User: How can a small protein grip a site where greasy strand residues sit among charged side chains and proline-rich loops? The target is the autoproteolytic subunit of bacterial DNA polymerase V, and the design is a 91-residue minibinder.

Target: MFDPPSPLLPPGVIGPADADAPELALPLLSNRVTCGFPSPAEDFYGENDALDLNRHCILNPVSTFFMRADTGISMINFGIYPDDTLIVDRSITPRHGHIVIAIWDSGFTCKQLQRRGRRFELHSGHPDYPPILVPPDMELEIWGVVTWNFRQLLGRKR

Starting binder: GSSLSDSIIKLKKELPKGYVVTVEAYALIDKEKGTHVYFSFPTLVDKDGKPVASFPAAKEREEPLSYEEFRELAEKALEEAVEESKKKLGI

Modelled complex:
């Protein structure tokens, strides 16, 4: 009995960022790919020409989580599509214009936070989805700020 | 104070040298399963406000917890996070 049930995660959360993930710095190419062979010039591999995806995208691993986008078309004008992986940082103070994960209708929802005077609104990225107008006497809970999304271009896996 | 405020509990405990353990606990619904899901995100925060460790915990139920039961889960998560934080800090 060495494989207990997986830990329960909030709905839509894939898991926390791994603060102890091994470094994997890969070359960051400075030139466009052309017809022909890549050129491995030294400028290609200068001190600042490496990218580790975790270090680039995950500034606060302790407070950062991966989520699966279940937004349908409601966020496509922000470039967020169904089944995208979202990076959500719970340590960032939410501000006007940020894409956030809010607690709404007893669940997580992905929206753009907008401030209109003394009120907040949660906006979708599609004209068929009207904004949510937060009543002024309701405390809006923002769970985290979405900083990145990733999409698998090879095809969707289920 | 409506039912929405009853679905979120926030707790904290100050530790020496400016550290704080915070707990943010949520009562959510998994709409696909139709279950009630309770999460807490206890976090050890240093004197500058930087999170340095977290201790997530969760519970899933077919029936909702009472508010008192939910608060008891959040308070237990705080106590466990304080204990783990003291161990991590050597105090």
């Amino acid at each position: 009995m060495f494989d207990p049930p997986s830990p329960l995660l909030p709905p839509g959360v894939i898991g926390p960022a791994d603060a102890d993930a091994p470094e994997l710095a890969l070359p960051l190419l400075s030139n466009r790919v052309t017809c022909g062979f890549p050129s491995p010039a030294e400028d290609f591999y200068g001190e600042n020409d490496a990218l580790d995806l975790n270090r680039h995208c995950i500034l606060n691993p302790v407070s950062t989580f991966f989520m699966r986008a279940d937004t349908g078309i409601s966020m496509i004008n922000f470039g967020i599509y169904p089944d995208d992986t979202l990076i959500v940082d719970r340590s960032i103070t939410p501000r006007h214009g940020h894409i956030v994960i809010a607690i709404w209708d007893s669940g997580f929802t992905c929206k753009q936070l907008q401030r209109r005077g003394r009120r907040f609104e949660l906006h979708s990225g599609h004209p068929d989805y009207p904004p949510i107008l937060v009543p002024p006497d309701m405390e809006l809970e923002i769970w985290g700020v979405v900083t990145w999304n990733f999409r698998q271009l090879l095809g969707r896996k289920r | 104070g409506s039912s929405l405020s009853d679905s979120i509990i926030k707790l904290k405990k100050e530790l020496p040298k400016g550290y704080v353990v915070t707990v943010e606990a949520y009562a959510l619904i998994d709409k696909e399963k139709g279950t009630h899901v309770y999460f807490s995100f206890p976090t050890l925060v240093d004197k500058d406000g930087k999170p340095v460790a977290s201790f997530p915990a969760a519970k899933e139920r077919e029936e909702p917890l009472s508010y008192e039961e939910f608060r008891e889960l959040a308070e237990k998560a705080l106590e466990e996070a304080v204990e783990e934080s003291k161990k991590k800090l050597g105090i």

Expert: It has to cover nonpolar surface while giving nearby charges partners or access to water. All structures and binding outcomes here are computed predictions, and none has been measured.

User: Binder K10, on the first strand, forms a salt bridge with target E141. Is predicted binding worse or better with K to I at position 10?

Expert: Far worse. The variant cannot be placed reliably on the target, probably because isoleucine cannot pair with that carboxylate.

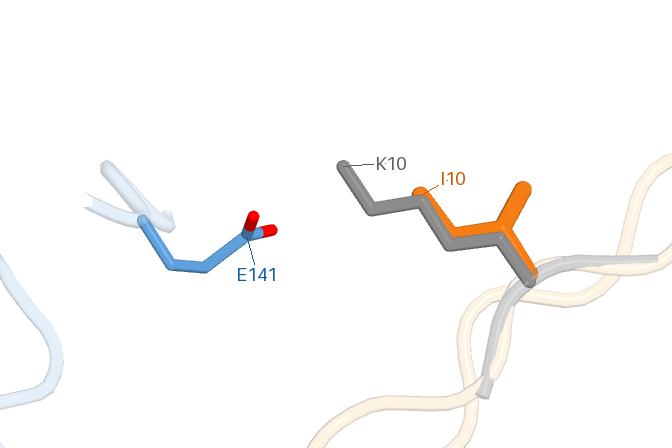
K to I at position 10 is overlaid on the earlier pose, with the old side chain gray, the new one orange and target E141 blue. These views use one predicted model apiece and draw its polar contacts as dashes; the text follows the consensus of the predictions, so the two can differ.

User: Binder E24, on the second strand, pairs with target R90 but lies near the like charge of E141. How would you categorise E to I at position 24?

Expert: Affinity-neutral, as modelled. Isoleucine only grazes both residues, so relief from repulsion may offset the lost bridge. Elsewhere, binder K10 gains a bridge to target E139, and binder S54 loses its hydrogen bond to target V62.

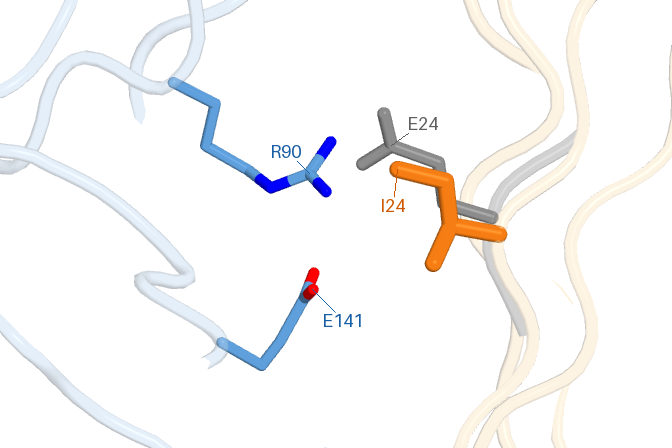
E to I at position 24, with target R90 and E141.

User: Binder F39, on the third strand, rests against target P10. Will F to D at position 39 strengthen engagement?

Expert: No, weaker binding is predicted, with no dependable pose. A charged aspartate probably substitutes poorly for a ring against proline.

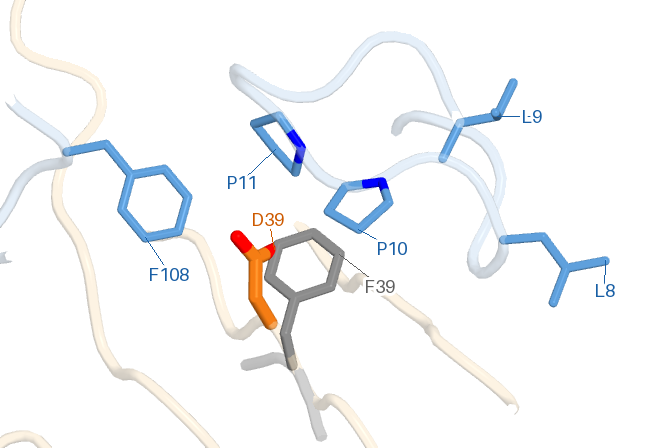
F to D at position 39, with target L8, L9, P10, P11 and F108.

User: Binder L4, in a loop, has no steady target contact. Is binding worse or better with L to S at position 4?

Expert: Neither, by prediction. Serine finds no lasting partner either, and the start remains the best design so far.

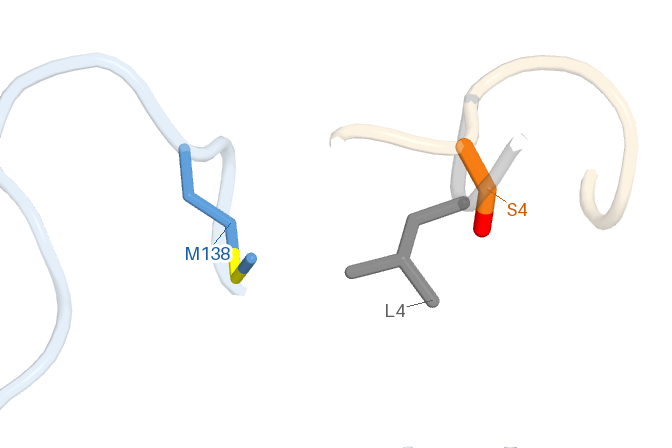
L to S at position 4, with target M138.

User: Returning to the ring against target P10, how would you classify F to Y at position 39?

Expert: Strongly affinity-enhancing in the prediction, making this the best design so far. Tyrosine contacts target P10, P11 and F108, and that broader fit may explain the gain. The pose shifts, costing binder Y26 its hydrogen bond to target R90, and binder A58 and E60 their contacts with target L8.

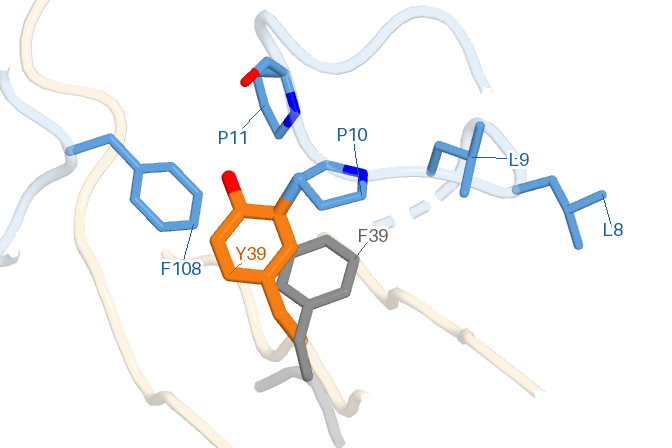
F to Y at position 39, with target L8, L9, P10, P11 and F108.

User: With binder Y39 carried forward, will K to M at position 10, replacing the salt-bridge partner of target E141, tighten binding?

Expert: No, far weaker binding is expected. Methionine hardly reaches target E141, although binder F41 gains contact with target P10. Together with the isoleucine variant, this suggests that the positive charge matters.

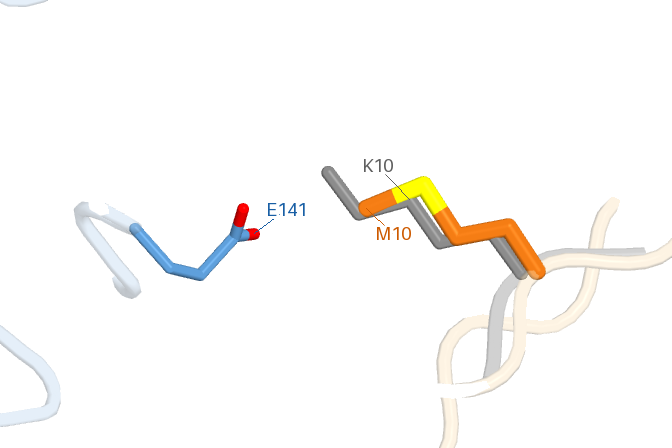
K to M at position 10, with target E141.

User: Binder E60, on the fifth strand, now lacks a steady partner. Is binding worse or better with E to N at position 60?

Expert: Predicted binding is about unchanged, despite a shifted pose. Asparagine also makes no lasting contact, which may be why.

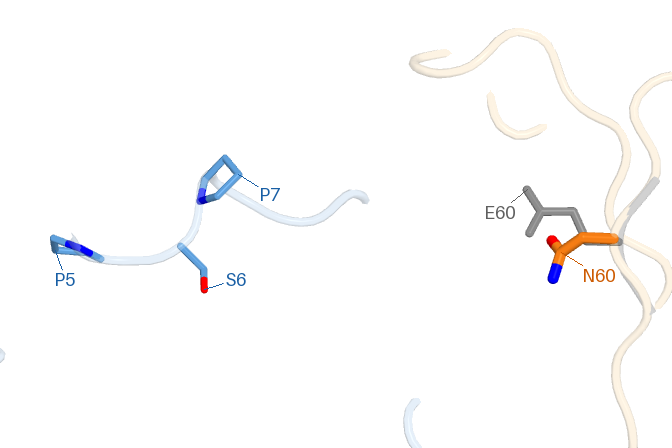
E to N at position 60, with target P5, S6 and P7.

User: Binder I8, on the first strand, lies against target E141. Which category fits I to L at position 8?

Expert: Affinity-reducing, as computed. Leucine keeps that contact, but the pose moves: binder F41 leaves target R90, and binder L4 meets target I103. Isoleucine's branching near the backbone may support the strand better.

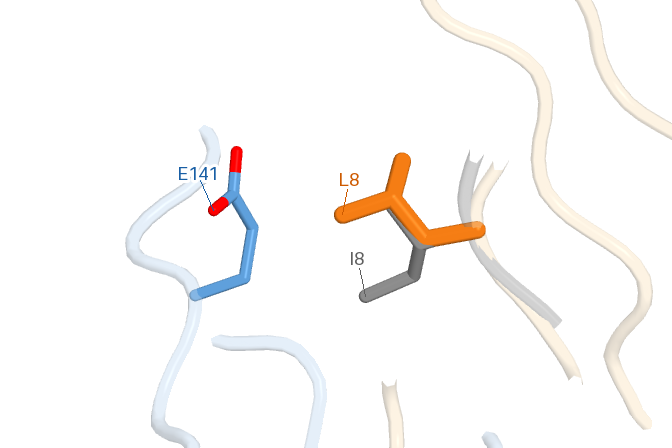
I to L at position 8, with target E141.

User: Binder Y26, on the second strand, touches target I103, E141 and W143 and hydrogen-bonds to E141. Will Y to R at position 26 strengthen the grip?

Expert: No, the predicted grip is far weaker, and no reliable pose emerges. Arginine could in principle pair with glutamate, but probably cannot replace the ring's nonpolar packing.

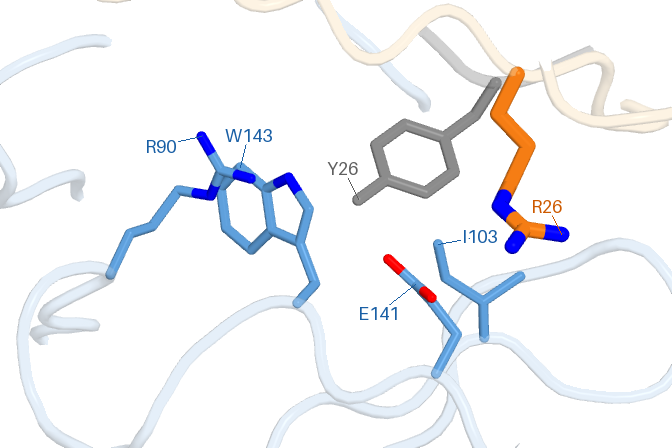
Y to R at position 26, with target R90, I103, E141 and W143.

User: Is binding worse or better with E to I at position 60, where the binder's glutamate has no steady partner?

Expert: Neither, in the prediction. Isoleucine reaches target L8, and in the shifted pose target S106 hydrogen-bonds to binder D6 instead of binder I29. Gains and losses may cancel.

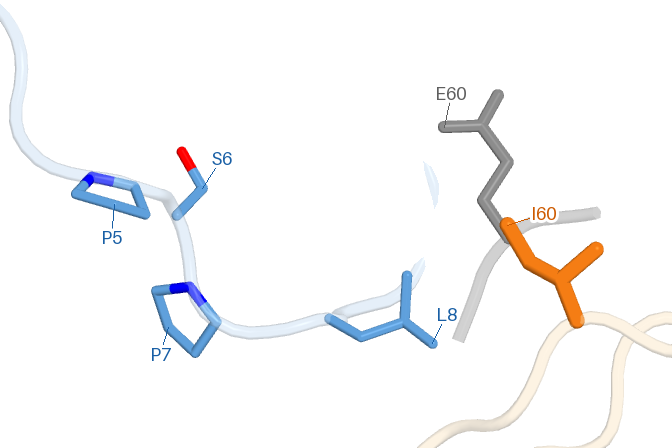
E to I at position 60, with target P5, S6, P7 and L8.

User: Binder I29, on the second strand, touches target S106, and their backbones share a hydrogen bond. How would you categorise I to V at position 29?

Expert: Affinity-neutral, as modelled. Both interactions survive, though the pose shifts and binder Y39 leaves target P11. Valine also suits strands, which probably preserves the backbone pairing.

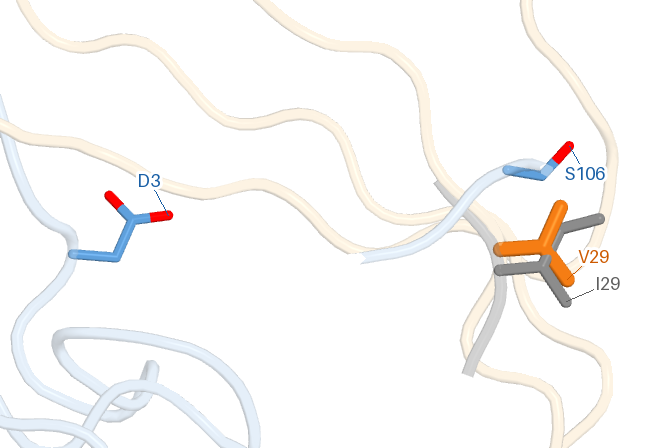
I to V at position 29, with target D3 and S106.

User: Neighbouring binder L28 nestles against target I103, S106, G107 and F108. Will L to I at position 28 let the binder engage more strongly?

Expert: No, less strongly, by prediction. The pose shifts, and isoleucine keeps the other contacts but misses target F108. Leucine's shape seems to reach that ring better.

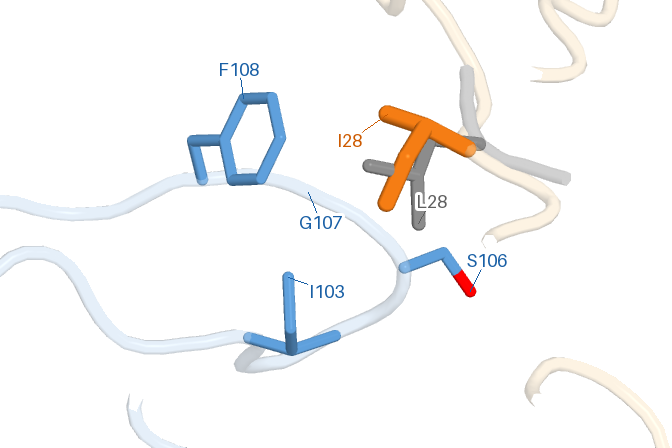
L to I at position 28, with target I103, S106, G107 and F108.

User: Binder E24 still bridges to target R90 near E141. Is binding worse or better with E to W at position 24?

Expert: Far worse, as computed. Tryptophan only brushes those residues, and the pose moves, restoring the bond from binder Y26 to target R90. Since isoleucine is tolerated in the starting design, bulk is a likelier cause than the lost bridge alone.

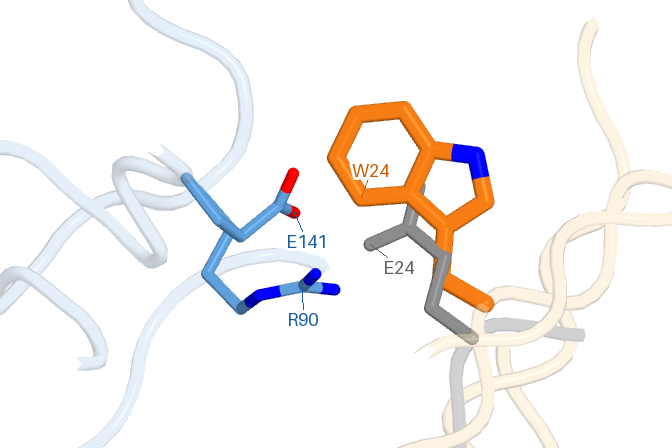
E to W at position 24, with target R90 and E141.

User: How would you classify Y to M at position 26, replacing the ring against target I103, E141 and W143?

Expert: Affinity-reducing, in the prediction. In a shifted pose, methionine touches target I103, F108 and W143 but loses the hydrogen bond to E141. Its nonpolar packing may explain why it costs less than arginine.

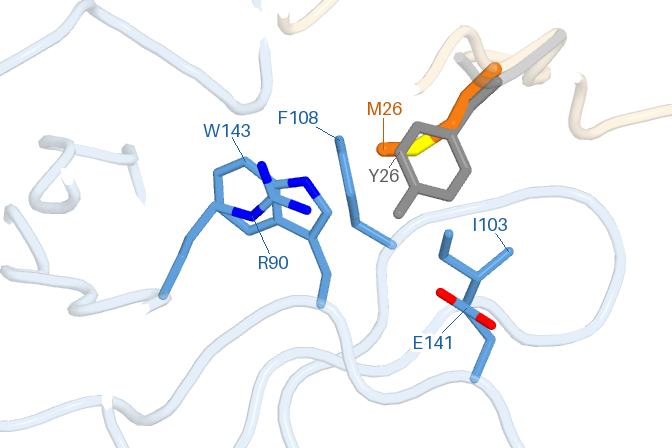
Y to M at position 26, with target R90, I103, F108, E141 and W143.

User: Binder S7, in a loop, has no steady contact. Will S to R at position 7 strengthen engagement?

Expert: Yes, stronger binding is predicted, and this becomes the best design so far. Arginine lies against target S106 and hydrogen-bonds to it, probably thanks to its length. The shifted pose also separates binder E32 from the like-charged target D70, though binder Y39 loses its packing against target P11.

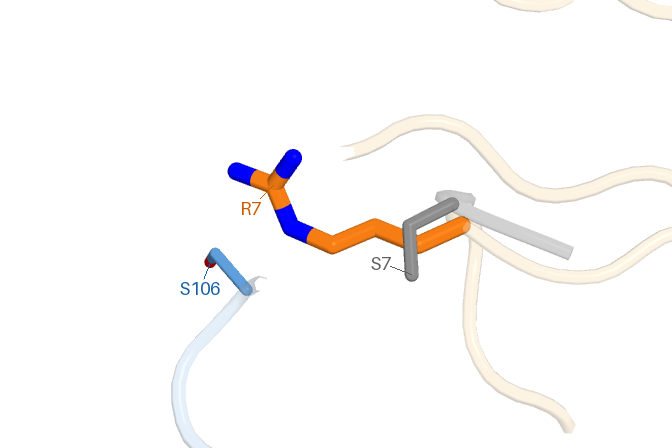
S to R at position 7, with target S106.

User: With binder R7 kept too, A58 on the binder's fifth strand touches target P10. Is binding worse or better with A to K at position 58?

Expert: Worse, as modelled. Lysine keeps that contact and adds a backbone hydrogen bond with target D3, so the contacts leave the decline unexplained.

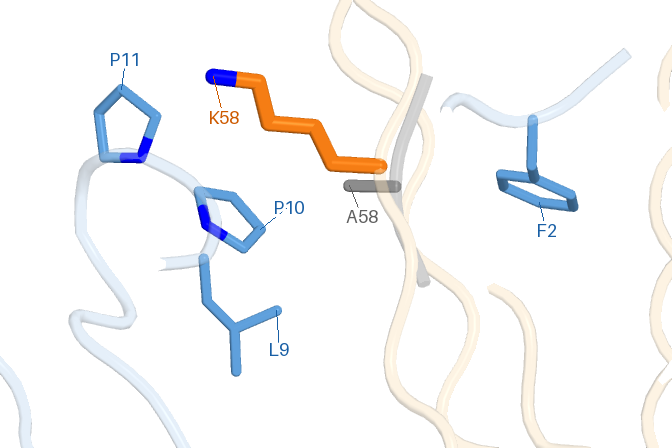
A to K at position 58, with target F2, L9, P10 and P11.

User: Adjacent binder A57 sits against target F2. Which category fits A to F at position 57?

Expert: Affinity-reducing, by prediction. Phenylalanine loses that contact and only skims target L8, perhaps because its ring cannot fit where the methyl group does.

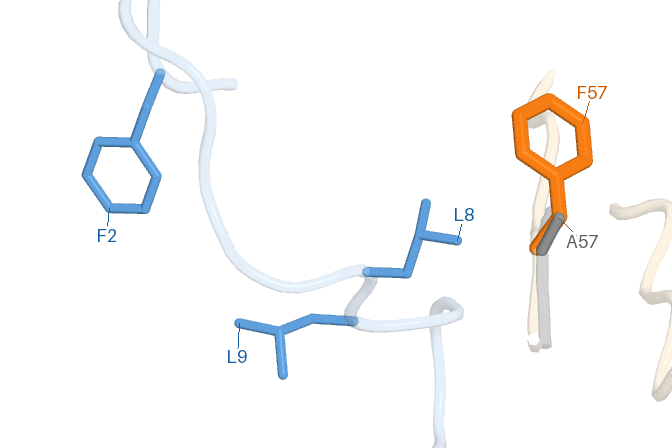
A to F at position 57, with target F2, L8 and L9.

User: Which design is best overall?

Expert: The variant combining F to Y at position 39 with S to R at position 7. It has a confidently modelled interface and far better predicted binding than the start.

Final binder: GSSLSDRIIKLKKELPKGYVVTVEAYALIDKEKGTHVYYSFPTLVDKDGKPVASFPAAKEREEPLSYEEFRELAEKALEEAVEESKKKLGI

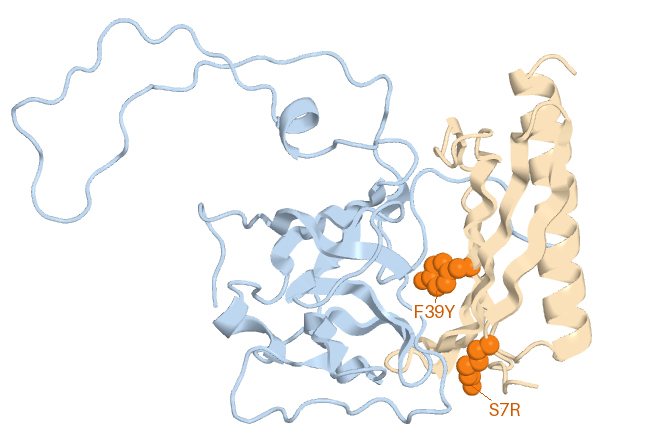
The final complex, with the target pale blue, the binder pale orange and the changed side chains as orange spheres.

User: What does this target want from a binder?

Expert: The predictions favor tyrosines that combine packing with hydrogen bonding. Binder Y26 covers target I103 and W143 and bonds to E141. In the final design, binder Y39 covers target L9, P10 and F108 and bonds to the backbone of P11.

They also favor a positive charge at binder position 10 and isoleucine at 8, both facing target E141. Around target S106, they favor binder arginine at 7, leucine at 28 and backbone pairing through isoleucine or valine at 29. Binder positions 4 and 60 tolerate the replacements tried.

For predicted affinity, avoid removing the charge at 10, swapping either tyrosine for a charged residue, interchanging leucine and isoleucine at 8 or 28, or adding bulk at 24, 57 or 58.